# Mutations in an antibody Fv against an anti-sigma factor antagonist

The target was an anti-sigma factor antagonist from Streptosporangiales. Its site comprised a helical surface of mixed hydrophobic and polar residues, together with neighboring loops and short stretches of strand.

Target sequence: MPSLTFSSQHLPGVTVIAVAGTIDTTTAHLLDDYIRRTCHHGDHIVLDLSEVPYMRGSALHVLLQTHLATQRDGAALHLASLQPGPARLLRVTEVEGMLNVHQGVEQAIRAALQAARPSPVGGPVS

Starting Fv sequences: VH: QVQLVQSGAEVKKPGASVKVSCKGSGYNFRQYLIHWVRQAPGQRLEWIGEIVPVVSVAKYNQKFKGRVTLTVDISASTAYMELSSLRSEDTAVYYCARQLIPGNIGFDIWGQGTLVTVSS VL: DVVMTQSPLSLPVTPGEPASISCRSSQSLLTRYGGILLNWYLQKPGQSPQLLIYGLSNRASGVPDRFSGSGSGTDFTLKISRVEAEDVGVYYCMQSRYLPFTFGQGTKVEIK

Co-folded model of the target and the binder:
């Protein structure tokens, strides 16, 4: 039985995914598949990781690939509520600076909703 | 100061393989994608693929399906492109270029290019 | 693949004149939130390409303010307000919205 479970909520321009369990080589594809099935094209993505006590290197693969793909749609991946083990993994691999990390889910959702607001066409994107 | 330095020119026969190296210096190699782009004589630039060094994951232009392999050695700050089953139409200058991972910045630093000549 | 079409393909100029290069994409490069993933490069004779403009209108570091980019979701323009002799070379637009990334044919700018 896979030990990784998901739930989601859709907001204007934002998909919020709550993840529970361990993200390792045997489960990382479940996260990848769920994101692909659940997120609307062009949505910002918030991952609530408050129930993820452990992450291995295969989790980084999914997180970075998702972030790159969402950036090409003009959106972003946001991570929220990292537990100490996963937070240390991001720091020691120097991946933390490549991702949008927030202390809490509410903070991540606010950032994503703010970023999801339309901007004028043809202007620079800051 | 910040630079990408590529391996030297290569002359190959059809059917052979070539492996081009691209060494980054003066910056944090882990923070940038490495892209590969080629330019055949008189032709436009053509994107070959990209690699994310920190996780060694590559994406390829489908035109090169199965013929290109991108790899990286993080400890040496070096990316590699291997192109197999070479043909005369693969004669081109091959460039590596970096792109900052967080953001929509284009390819801001390019290698000097590596001429690969495929002749019968 | 997204087709990028440049015009003109050849642009003879006199130093001090303005110059304008057009680029058109077969699909919109406009993201849902207003960003436009269109970049401009200059390849001077015998050199690697260098980044001029990214994200439609942002000048890369060290690029003089005589260069500017503008456009809409499918139609883009690079302008040089006053061409200098050092500006000769081939100019390329590139879209970075969709994989594979694709380039225009190039516009060769040369002194008349």
């Amino acid at each position: 039985m896979p030990s990784l479970t998901f739930s989601s909520q859709h907001l204007p321009g934002v998909t919020v995914i709550a993840v529970a369990g361990t993200i390792d080589t045997t489960t990382a594809h479940l996260l990848d598949d769920y994101i692909r099935r659940t997120c609307h094209h062009g949505d910002h993505i918030v991952l609530d990781l408050s129930e993820v006590p452990y992450m291995r290197g295969s989790a980084l693969h999914v997180l970075l690939q998702t972030h790159l793909a969402t950036q090409r749609d003009g959106a972003a991946l946001h991570l929220a509520s990292l537990q100490p083990g996963p937070a240390r993994l991001l720091r020691v691999t120097e991946v933390e600076g490549m991702l949008n990390v927030h202390q809490g889910v509410e903070q991540a959702i606010r950032a994503a909703l703010q970023a999801a607001r339309p901007s004028p066409v043809g202007g620079p994107v800051s | 100061q910040v630079q990408l330095v590529q391996s030297g020119a290569e002359v190959k026969k059809p059917g052979a393989s070539v492996k081009v190296s691209c060494k980054g210096s003066g910056y944090n190699f882990r923070q940038y994608l490495i892209h590969w782009v080629r330019q055949a004589p008189g032709q436009r630039l053509e994107w070959i693929g990209e690699i994310v060094p920190v996780v060694s994951v590559a994406k390829y232009n489908q035109k090169f399906k199965g013929r290109v392999t991108l790899t990286v050695d993080i400890s040496a700050s070096t990316a590699y492109m291997e192109l197999s089953s070479l043909r005369s139409e693969d004669t081109a200058v091959y460039y590596c270029a970096r792109q900052l991972i967080p953001g929509n910045i284009g390819f801001d630093i390019w290698g000097q290019g590596t001429l690969v000549t495929v002749s019968s | 693949d997204v087709v990028m079409t440049q015009s003109p393909l050849s642009l003879p100029v006199t130093p001090g004149e303005p110059a304008s290069i057009s680029c058109r994409s077969s699909q919109s490069l406009l993201t849902r939130y207003g960003g436009i993933l269109l970049n401009w490069y200059l390849q001077k004779p015998g050199q690697s390409p260098q980044l001029l403009i990214y994200g439609l209108s942002n000048r890369a570091s060290g690029v003089p303010d005589r260069f500017s980019g503008s456009g809409s979701g499918t139609d883009f323009t690079l302008k040089i307000s006053r061409v200098e002799a050092e500006d000769v070379g081939v100019y390329y637009c590139m879209q970075s919205r969709y994989l594979p990334f694709t380039f225009g044919q190039g516009t060769k700018v040369e002194i008349k």

All structures and binding effects described here were predicted by computation, and none was measured in an experiment. Antibody residues are labeled heavy or light, and residues without a chain label belong to the target. Numbering is sequential along each chain and follows no antibody scheme. Each variant was made from, and compared with, the current lead, which at first was the starting Fv.

## Light L99I

Light L99, in CDR-L3, lay against R72. With isoleucine in its place, computed binding went down sharply, and the starting Fv remained the lead. The variant could not be placed reliably on the target, so no contacts were available to explain the loss. Isoleucine branches closer to the backbone than leucine and may have disturbed the loop.

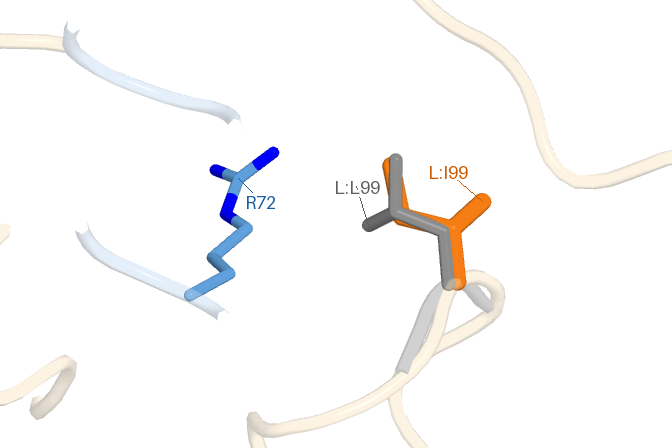
Light L99I beside target R72, with the variant overlaid on the earlier pose, the old side chain gray, the new one orange and the target residue blue. Throughout, dashed lines are the polar contacts of just the one model drawn; the text follows the consensus of the predictions, so the two can differ.

## Heavy V57D

Aspartate replaced heavy V57, a CDR-H2 residue that rested on H61 and Q65. The variant was predicted to bind much more tightly and became the current lead. The aspartate kept both contacts and added a hydrogen bond to H61, suggesting that this polar patch of helix suited a carboxylate better than a hydrocarbon. The gain came despite the loss of a salt bridge between heavy R30 and E94.

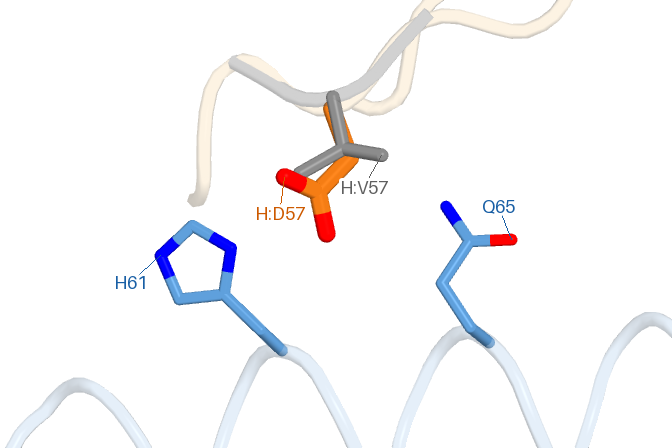
Heavy V57D with target H61 and Q65.

## Heavy V54S

Heavy V54, also in CDR-H2, touched V95 and M98. The serine variant was inferior by the score and was set aside. Serine only grazed L64, T93, V95 and M98, probably because it was too small and polar to cover this largely hydrophobic surface.

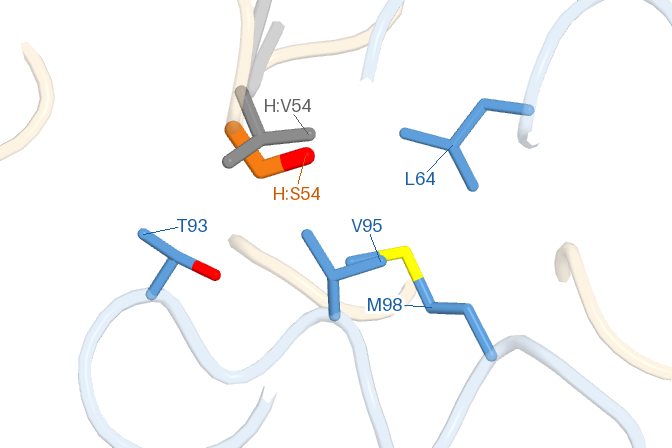
Heavy V54S with target L64, T93, V95 and M98.

## Light Y33F

In CDR-L1, light Y33 packed against H44, G74, A75 and A116 and hydrogen-bonded to the backbone of G13 and G42. When phenylalanine replaced it, computed binding went up, and the mutation was carried forward. The ring now lay against G13, H44 and A116, while its backbone bonded to S119. The tyrosine hydroxyl may have gained less from its hydrogen bonds than it cost to remove from water.

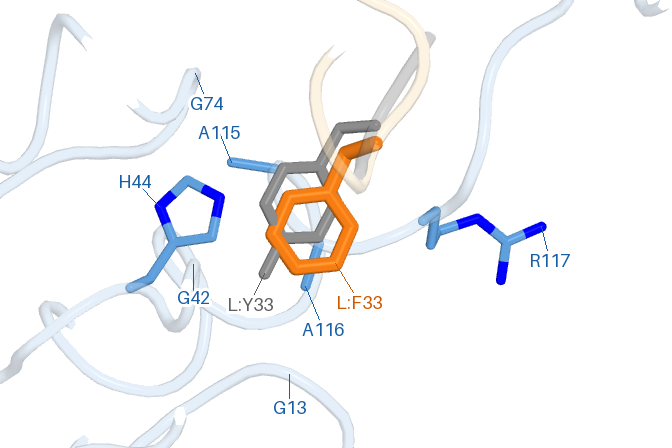
Light Y33F among target residues including G13, G42, H44 and A116.

## Heavy V55Y

Heavy V55 of CDR-H2 sat against the helical residues L60, H61 and L64. The tyrosine variant was predicted to bind far more weakly, so valine stayed. Tyrosine touched the same residues, and the contacts alone did not explain the result. Its large ring may have fitted poorly in a space suited to a compact side chain.

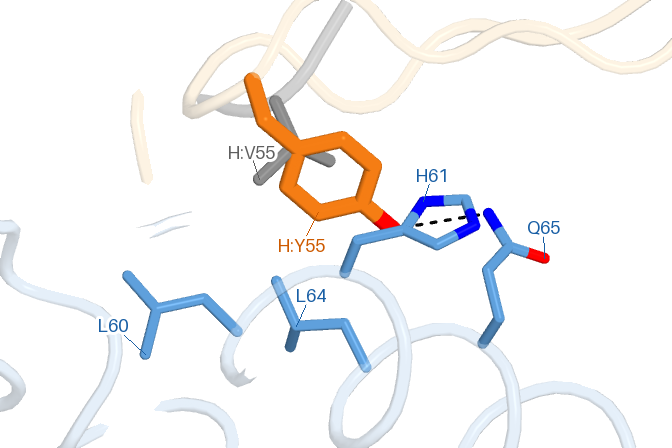
Heavy V55Y with target L60, H61, L64 and Q65.

## Light F33R

Light F33, with its ring against G13, H44 and A116 and its backbone bonded to S119, was changed to arginine. Computed binding went down steeply, and the current lead was retained. Arginine made only glancing contact with H44, G74, P118 and S119, and a new backbone hydrogen bond from heavy V55 to H61 did not compensate. A flexible, charged chain apparently could not reproduce the packing of a flat, neutral ring.

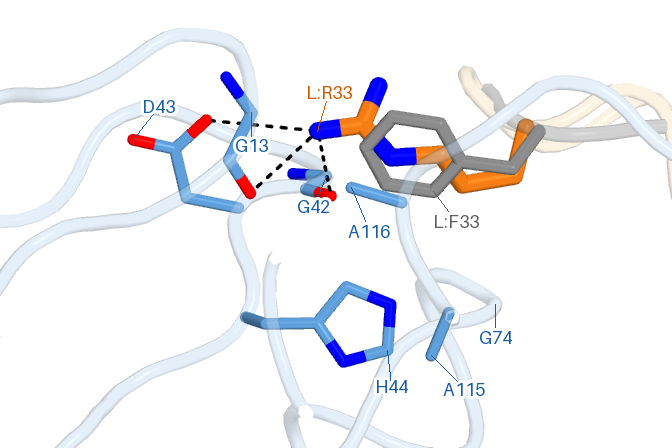
Light F33R among target residues including G13, H44, G74 and A116.

## Heavy G103Y

Heavy G103, in CDR-H3, only brushed Q71. Substituting tyrosine left computed binding about level, and the mutation was not kept. The new residue packed against L68, Q71 and R72 and formed hydrogen bonds with Q71 and R72. Nearby, heavy I101 gained contact with L68 and heavy P102 moved from M98 to Q71, while light F101 lost R72. The added contacts may have been offset by those they displaced.

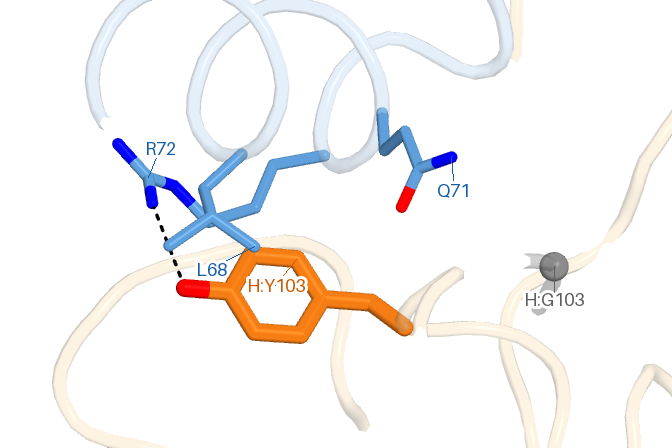
Heavy G103Y with target L68, Q71 and R72, with the earlier binder overlaid on the new pose.

## Light F101E

Glutamate replaced light F101, a CDR-L3 residue that leaned on R72. The variant was neither superior nor inferior by the score, and phenylalanine remained. Although opposite in charge to R72, the glutamate found no lasting partner on the target. The ring's contact therefore seemed to contribute little, and a nearby complementary charge was not enough to produce a salt bridge.

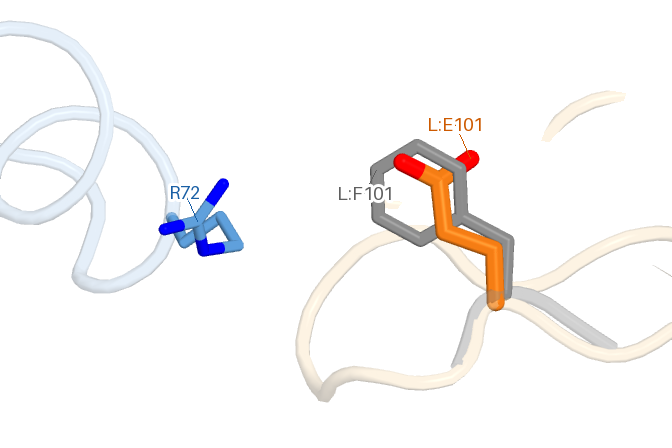
Light F101E beside target R72.

## Light F33D

Light F33, which contacted G13, H44, A116 and S119, was next changed to aspartate. This variant was predicted to bind more weakly and was dropped. Aspartate packed only against G74. Elsewhere, light R32 and light R97 gained contacts with D73, and heavy V55 with H61, while heavy P102 lost M98 and light L99 lost R72. Since both charges had now fared worse at this position, loss of the ring's packing was the likeliest common cause.

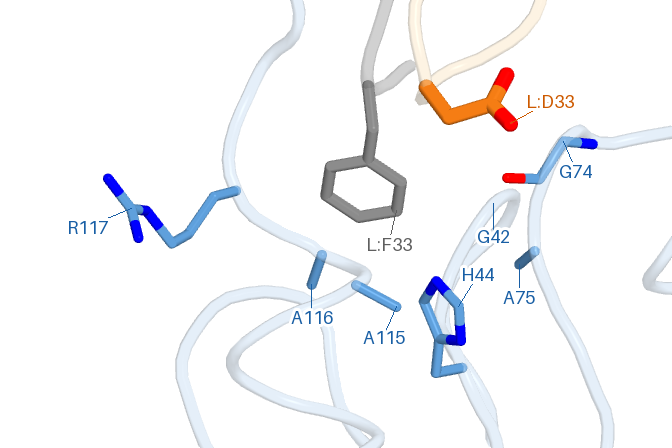
Light F33D among target residues including H44, G74, A75 and A116.

## Light T31R

Light T31 of CDR-L1 lay against D73 and G74. With arginine there, computed binding went down, and threonine was retained. Arginine preserved those contacts and hydrogen-bonded to the backbone of Q71, but formed no salt bridge with D73. Light R32 lost its packing against G42, and heavy K59, while gaining a hydrogen bond to Q65, came close to the like charge of R72. The lost packing and the repulsion may have outweighed the new bonds.

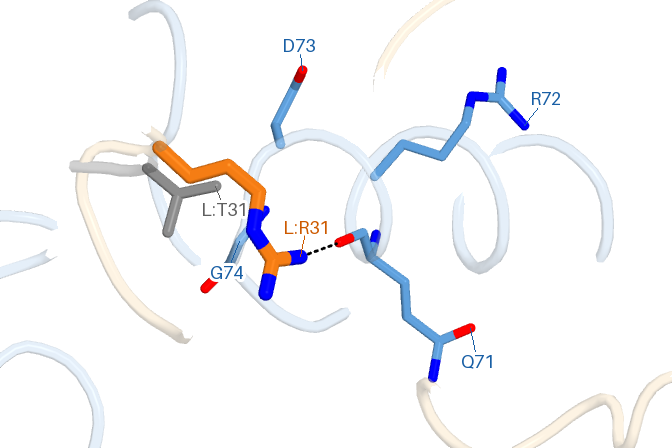
Light T31R with target Q71, R72, D73 and G74.

## Heavy P102K

Lysine replaced heavy P102, which rested on M98 from within CDR-H3. The variant was superior by the score and became the current lead. Lysine packed against both M98 and L99 of the target and hydrogen-bonded to the backbone of the latter. Heavy Q31 also gained a hydrogen bond to the E94 backbone, the backbone of heavy I101 bonded to H67, and heavy N104 met Q71. The benefit could have come from lysine's reach and ability to donate hydrogen bonds, from releasing proline's constraint on the loop, or from both.

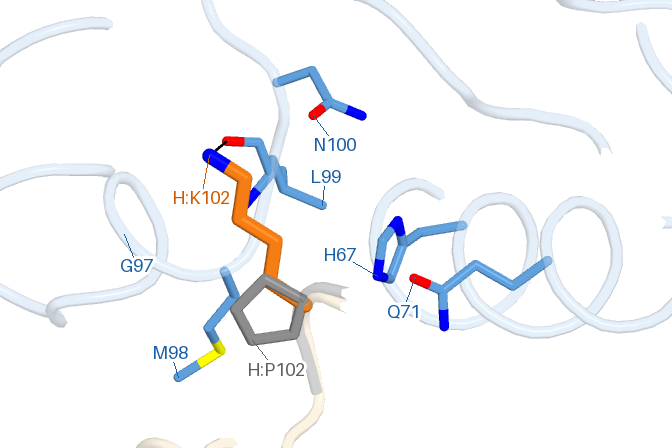
Heavy P102K among target residues including H67, Q71, M98 and L99.

## Heavy R30S

In the current lead, heavy R30 of CDR-H1 packed against E94 and again formed a salt bridge with it. The serine variant was predicted to bind about as tightly and was not adopted. Serine hydrogen-bonded to E94, so a small neutral donor apparently served as well as the charge pair.

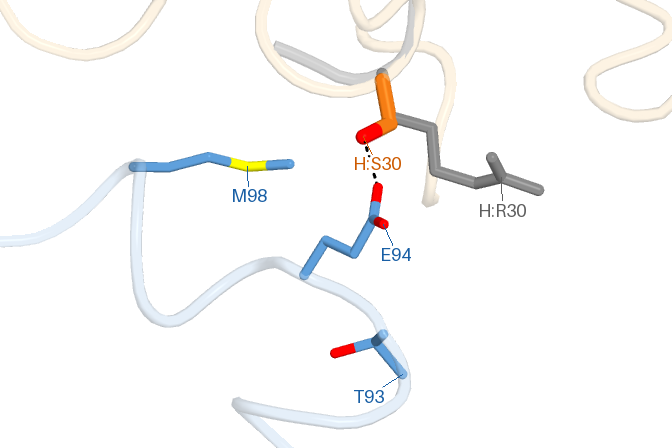
Heavy R30S with target T93, E94 and M98.

## Heavy Q31K

The adjacent heavy Q31 touched M98 and hydrogen-bonded to the E94 backbone. Computed binding hardly moved when it became lysine, and glutamine stayed. Lysine merely skimmed M98, heavy K102 lost its packing against target L99, and light F33 lost a backbone hydrogen bond to S119. The contacts did not explain why these losses cost so little.

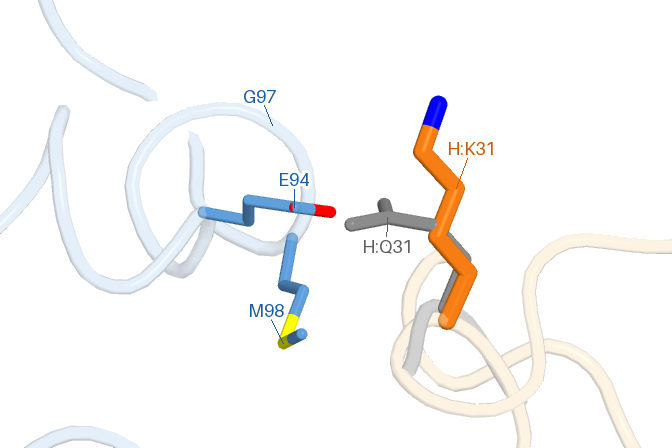
Heavy Q31K with target E94, G97 and M98.

## Light L99F

Light L99, still against R72, was changed to phenylalanine. The two designs were comparable by the score, and the current lead stood. The ring maintained the contact with R72, although heavy V54 lost its contact with V95. Tolerance of this larger residue suggested that isoleucine's difficulty had been its branching near the backbone, though that variant's uncertain structure left the question open.

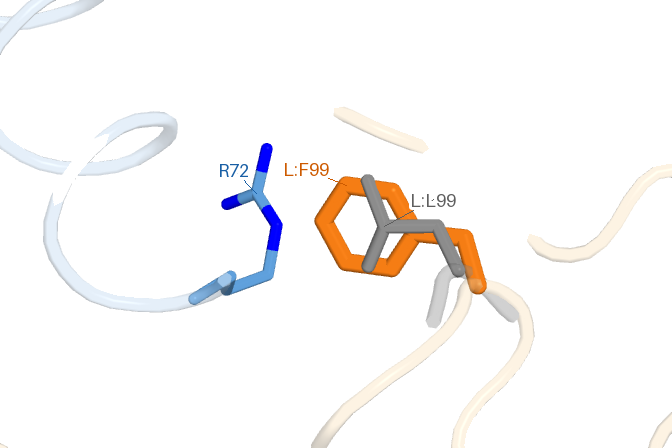
Light L99F beside target R72.

## The design with heavy V57D, light Y33F and heavy P102K

The best design overall carried these three mutations. It was predicted to bind far more tightly than the starting Fv, and its interface was modeled with confidence.

Final Fv sequences: VH: QVQLVQSGAEVKKPGASVKVSCKGSGYNFRQYLIHWVRQAPGQRLEWIGEIVPVVSDAKYNQKFKGRVTLTVDISASTAYMELSSLRSEDTAVYYCARQLIKGNIGFDIWGQGTLVTVSS VL: DVVMTQSPLSLPVTPGEPASISCRSSQSLLTRFGGILLNWYLQKPGQSPQLLIYGLSNRASGVPDRFSGSGSGTDFTLKISRVEAEDVGVYYCMQSRYLPFTFGQGTKVEIK

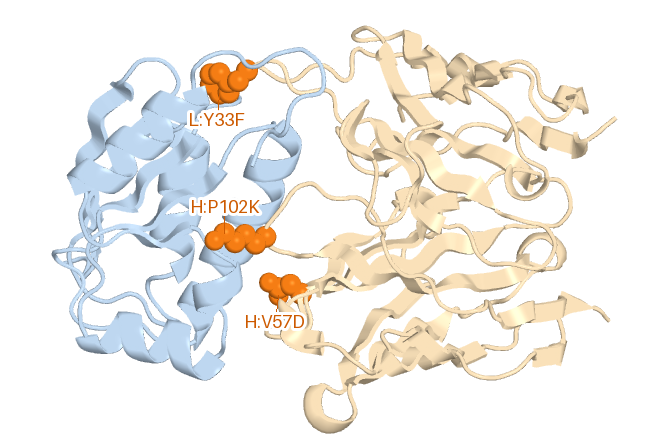
The final complex, with the target pale blue, the binder pale orange and the side chains introduced by heavy V57D, light Y33F and heavy P102K as orange spheres.

## What the predictions favored

Against the target's helices, the predictions favored side chains matched to the local polarity. Compact hydrophobic valines suited heavy 54, against V95 and M98, and heavy 55, against L60, H61 and L64. Heavy 57 did much better with an aspartate that could hydrogen-bond to H61, and heavy 102 benefited from a flexible lysine reaching M98 and the backbone of target L99.

On the light chain, they favored a nonpolar aromatic ring at position 33, among G13, H44 and A116, a small threonine at 31, and leucine or phenylalanine at 99 against R72. Salt bridges from light R32 to D43 and light R97 to D73 were present in both the starting and final designs, but their importance was not tested.

The substitutions to avoid were either charge at light 33, arginine at light 31, isoleucine at light 99, serine at heavy 54 and tyrosine at heavy 55. Heavy 30, 31 and 103 and light 101 each tolerated the one replacement tried. Extra contacts alone did not ensure tighter predicted binding, and each had to be weighed against what it displaced elsewhere.